A minibinder against a Gordonia DUF4258 protein

The starting design is a 75-residue minibinder that lays the side chains of three strands against its target, a DUF4258 domain-containing protein from Gordonia, with further contacts from a loop and its second helix.

Target: MATRGFWIGEIRASDGVARKLRTKHNLSVEEVRAACVPNQYDRAGWEVDEVHGERLLVETHDAVGWIRVILQPIDVEDGIWQLRTAWRRM

Starting design: MRVRVHAQKVGNELIFHFKFDDEILKLEKPIPVSEIKNRKSWDAAAERVKAEVRKMVGDVDVNVKLSEDLQPLVQ

The structures and effects described here all come from prediction, and no binding has been measured.

Binder residues H6, H17, K19 and I24 gather around the target's W7, while I15, H17 and I24 cover target V37 and P38. Salt bridges surround this patch: binder R4 pairs with target D78, K9 with E30, K65 with E10, E68 with R12, and D69 with R33. Each mutant carries one substitution in the binder and is compared with the parent, the best design up to that point.

1. K26Q is predicted to be neutral. Lysine at this third-strand position only grazes target V37, and glutamine does the same, so the charge appears to matter little. The parent keeps K26.

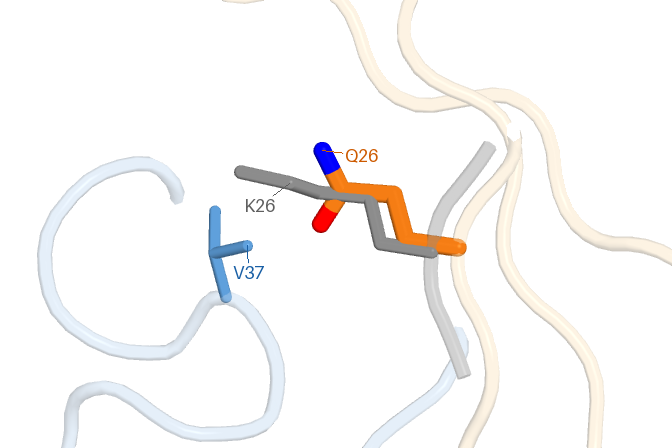
K26Q beside target V37, with the old side chain in gray, the new one in orange and target residues in blue. In every panel, a dashed line is a polar contact in that particular model; the description keeps to bonds found in a majority of the models.

2. S67D is predicted to be tolerated, with no net gain. Like the serine, the aspartate in this loop lies against target E10, but it brings like charges together. Binder H17 loses its hydrogen bond to the target's G9 backbone, while binder H6 and Q8 gain contacts with target E10 and V37, respectively, which may compensate. S67 stays.

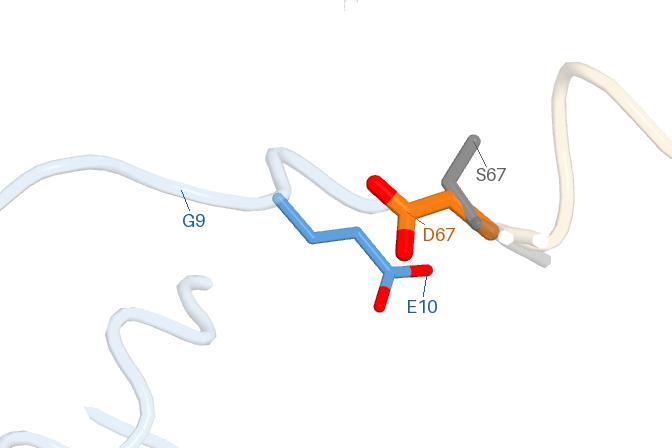
S67D with target G9 and E10.

3. H6A is predicted to be beneficial. This first-strand histidine touches target W7 and G9 and hydrogen-bonds to the backbone of D78; alanine gives up the bond but keeps both contacts. Binder Q8 and H17 also lose hydrogen bonds, and H17 leaves W7, while Q8 reaches target G9 and binder V10 meets target A34. A smaller side chain probably lets the strand settle more comfortably. This mutant becomes the parent.

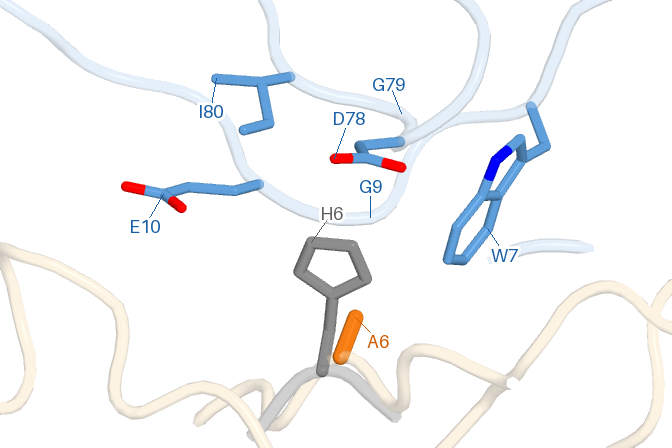
H6A with target W7, G9, E10, D78, G79 and I80.

4. E68R is predicted to be severely damaging. The glutamate, in the second helix, forms a salt bridge with target R12 and a hydrogen bond from its own backbone to target E10. With arginine, the model cannot place the binder reliably, so there are no new contacts to read. A long, positive side chain facing R12 is a plausible cause. E68 is retained.

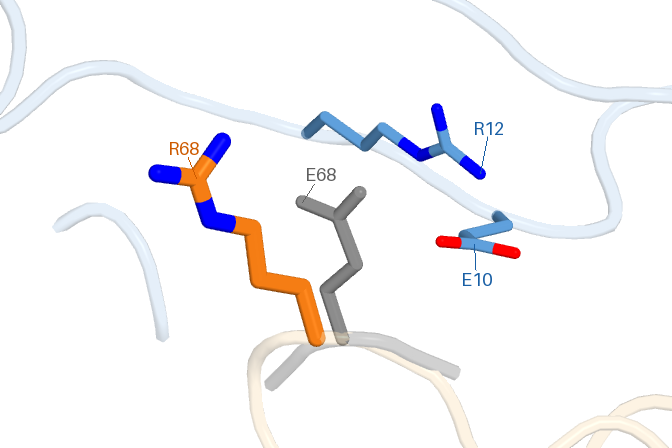
E68R with target E10 and R12.

5. F18I comes out level in the prediction. Either side chain at this second-strand position only brushes target W7. The binder nevertheless shifts, gaining a salt bridge from its R4 to target E77 and losing the one from its K9 to target E30, among other exchanges that seem to cancel. The substitution is not kept.

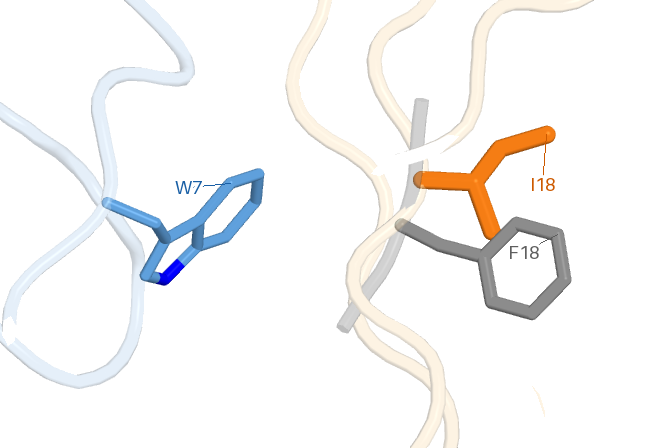
F18I beside target W7.

6. H17F is predicted to weaken binding. In this parent the second-strand histidine touches only target P38, and phenylalanine extends that contact to W7 and G9. However, binder Q8 loses target G9 and binder I15 loses target V37, suggesting that the larger ring makes its contacts at its neighbors' expense. The parent is unchanged.

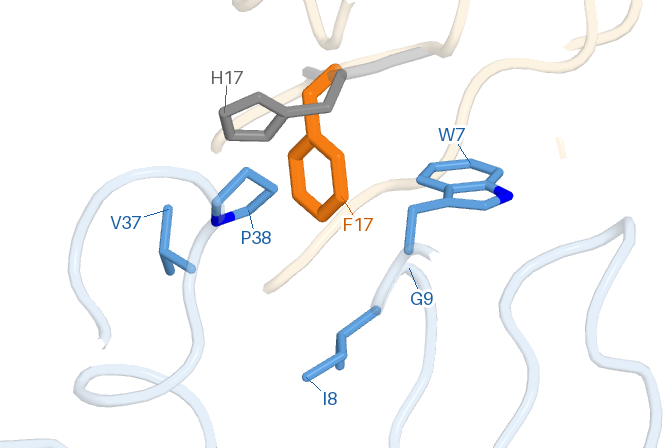
H17F with target W7, I8, G9, V37 and P38.

7. S67P is predicted to strengthen binding greatly. Proline makes less contact with target E10 than serine does, so direct packing hardly explains the gain. More likely it stiffens the loop leading into the second helix in a useful shape. Elsewhere, binder R4 gains a salt bridge to target E77, and binder Q8 and K9 engage target R33, while contacts with target G9, E30 and A34 are lost. This mutant is the new parent.

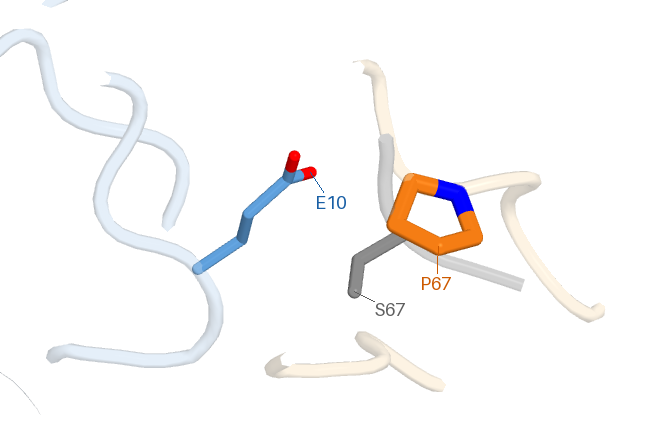
S67P beside target E10.

8. Q8Y comes out far behind in the prediction. The first-strand glutamine lies against target E10 and R33 and hydrogen-bonds to the backbone of I11. Tyrosine abandons all of this for target V37 and P38, and binder K9 loses its backbone hydrogen bond to R33. The site seems to need a slim amide that can reach the target's main chain. Q8 stays.

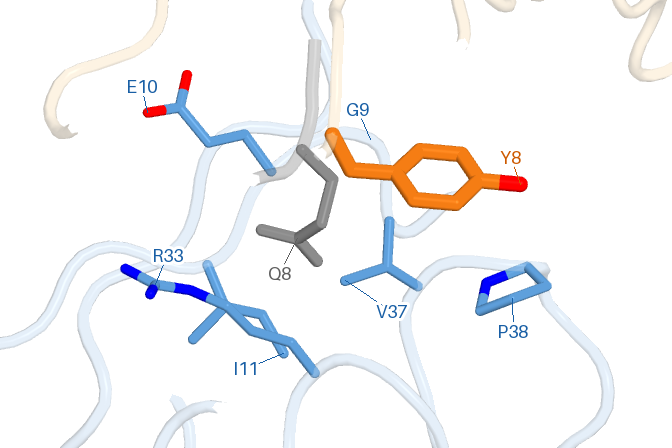
Q8Y with target G9, E10, I11, R33, V37 and P38.

9. E68Q is predicted to be neutral. In this parent the glutamate rests against target R12 without a salt bridge. Glutamine preserves that contact and the backbone hydrogen bond to target E10, so a negative charge looks dispensable here. With nothing gained, E68 remains.

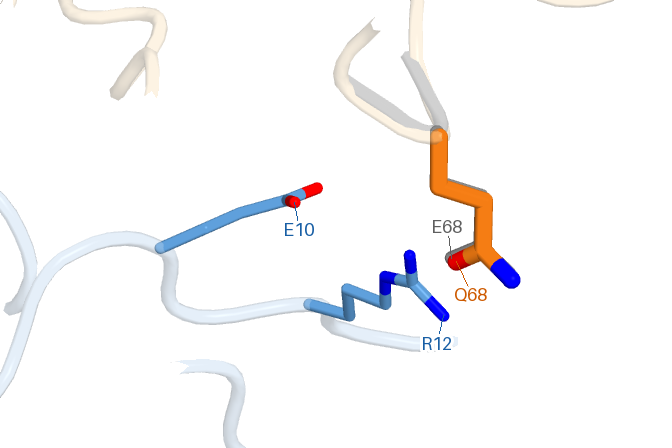
E68Q with target E10 and R12.

10. R4N has no appreciable predicted effect. The first-strand arginine forms salt bridges with target E77 and D78. Asparagine replaces them with a hydrogen bond to D78, and binder K65 also comes into contact with that residue. Neutral polar contact apparently serves about as well at this acidic patch. The parent keeps R4.

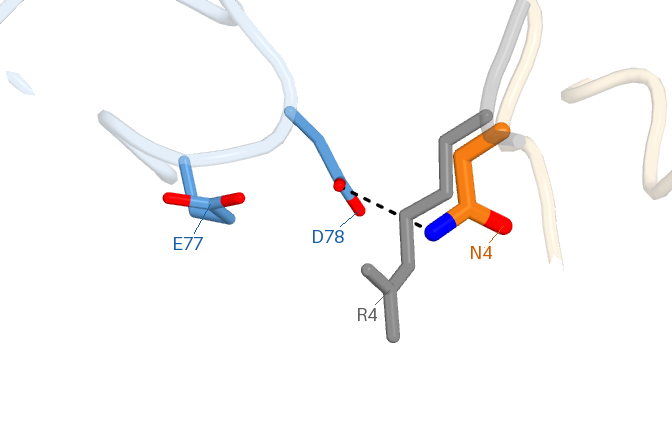
R4N with target E77 and D78.

11. K19V is predicted to be deleterious. Both residues touch target W7 from the second strand, so the contacts do not explain the loss. Lysine's long, flexible chain may cover the indole better than a short, branched valine can. K19 is retained.

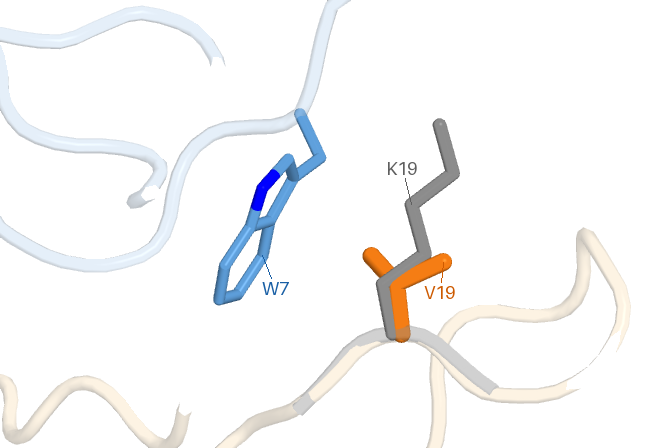
K19V beside target W7.

12. H17A is predicted to be advantageous. Alanine keeps the histidine's contact with target P38. Binder I15 now reaches P38 too, binder V10 returns to target A34, and the backbone of binder G11 hydrogen-bonds to target E30, although binder K9 loses its bond to target R33. Taken with H17F, this suggests that less bulk here lets the sheet seat better. The mutant becomes the parent, carrying H6A and S67P with it.

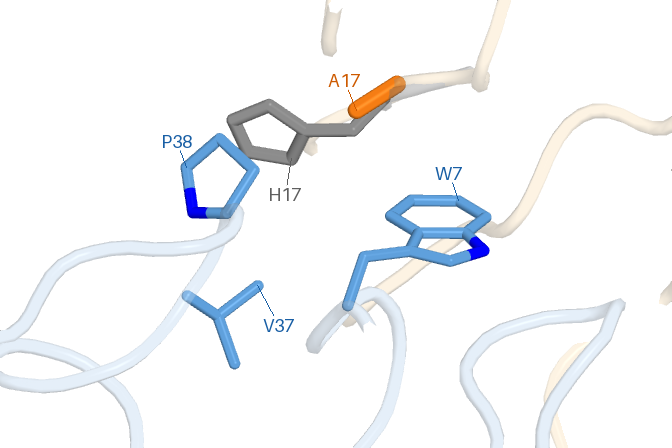
H17A with target W7, V37 and P38.

13. G11N is predicted to be tolerated. The backbone of this loop glycine hydrogen-bonds to target E30, whereas asparagine only skims that residue. The bond evidently contributes little, and G11 stays.

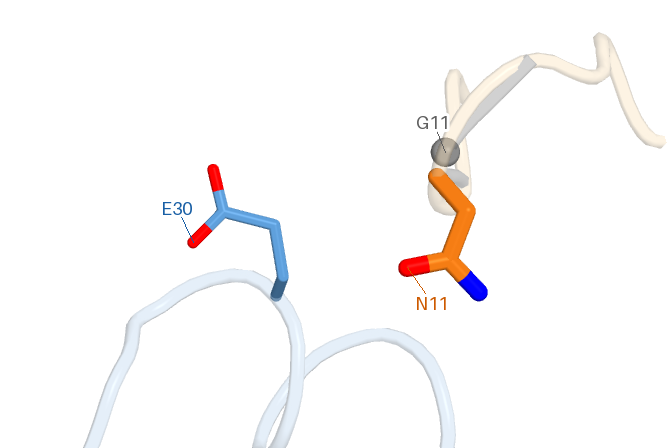
G11N beside target E30.

14. For E68A, the predicted effect is negligible. Alanine still touches target R12 and keeps the hydrogen bond to target E10, which needs only the binder's backbone. Binder R4 loses its salt bridge to target E77 without apparent cost. This supports the idea that E68R suffers from what arginine adds, more than from losing glutamate. The parent is unchanged.

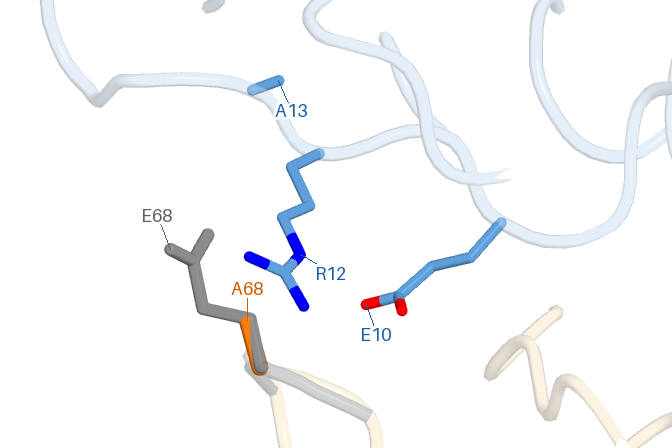
E68A with target E10, R12 and A13.

15. I24Y comes out behind in the prediction. The third-strand isoleucine sits against target W7 and N39. Tyrosine keeps both and adds a hydrogen bond to the backbone of target F6, so the contacts alone do not account for the result. The ring may simply fit less well than a compact aliphatic group. I24 is kept.

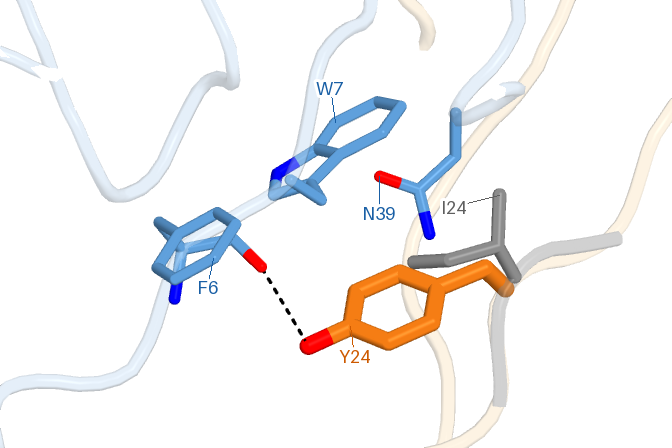
I24Y with target F6, W7 and N39.

16. D69T is predicted to be neutral. Threonine at this second-helix position gives up the salt bridge to target R33 and hardly reaches that residue. Binder E68 gains a hydrogen bond to the backbone of target A13, and binder R4 loses target E77. The R33 bridge appears expendable, but the parent keeps D69.

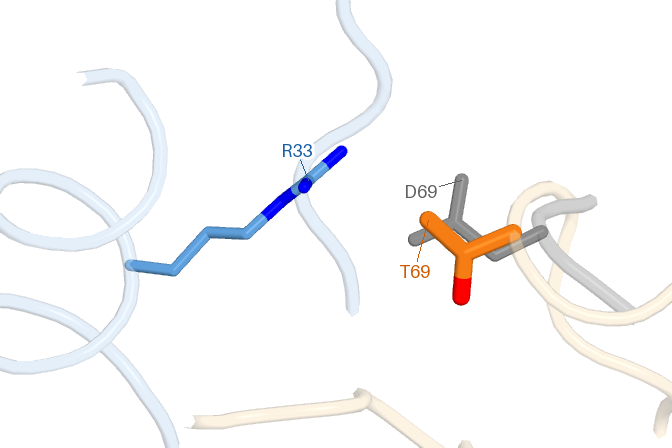
D69T beside target R33.

17. For P67N, the predicted effect is strongly negative. Asparagine makes fuller contact with target E10 than proline and adds a hydrogen bond to the target's G9 backbone. Binder R4 loses its bridge to target E77, but that was harmless in other mutants. As proline also does much better than serine, which aspartate only matches, the likeliest loss is its restraint on the loop. P67 stays.

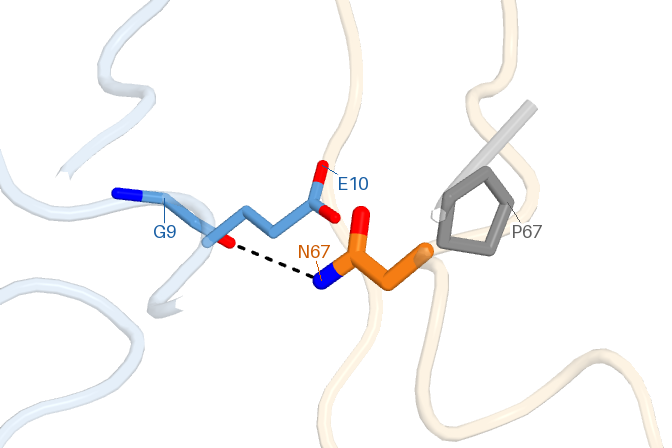
P67N with target G9 and E10.

18. Q8K is predicted to weaken binding drastically. In this parent, glutamine fits among target E10, R33 and V37 and hydrogen-bonds to the I11 backbone. With lysine, no dependable binding arrangement emerges. Lysine cannot mimic the amide and may be repelled by R33; together with Q8Y, this points to a specific need for glutamine's shape and hydrogen bonding. Q8 is retained.

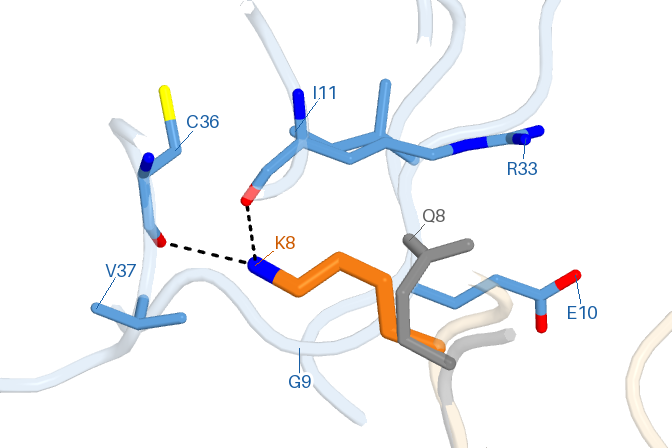
Q8K with target G9, E10, I11, R33, C36 and V37.

The best design is H6A/H17A/S67P, which comes out far ahead of the start in the prediction and has a confidently modelled interface.

Final design: MRVRVAAQKVGNELIFAFKFDDEILKLEKPIPVSEIKNRKSWDAAAERVKAEVRKMVGDVDVNVKLPEDLQPLVQ

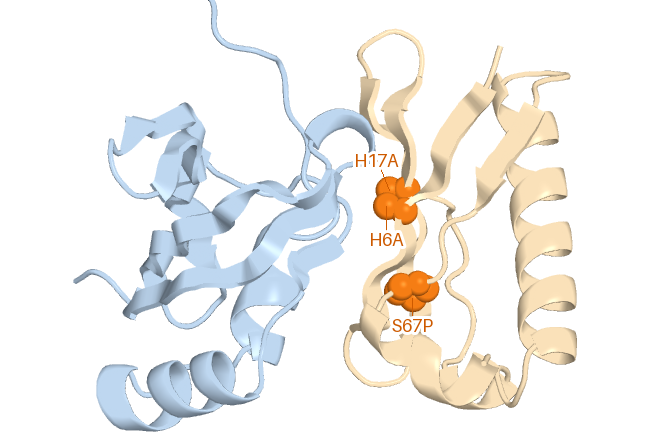
The final complex, with the target in pale blue, the binder in pale orange and the side chains that differ from the start as orange spheres.

For this target, the predictions favor a close-fitting sheet over the surface formed by its W7, G9, V37 and P38. Binder positions 6 and 17 do best with alanine in place of histidine, and phenylalanine at 17 is unfavorable. Beside target W7, the long lysine at binder position 19 is preferred to valine, and the compact isoleucine at 24 to tyrosine. Binder position 8 calls for glutamine, which reaches the target's I11 backbone, while position 67 calls for proline, probably to hold the loop's shape.

The charged rim is more forgiving. Binder positions 4, 26, 68 and 69 each accept a neutral residue, although position 68, which hydrogen-bonds to target E10 through its backbone, should not present an arginine to target R12. The other things the predictions warn against are tyrosine or lysine at 8, losing the proline at 67, and enlarging a side chain merely to add contacts.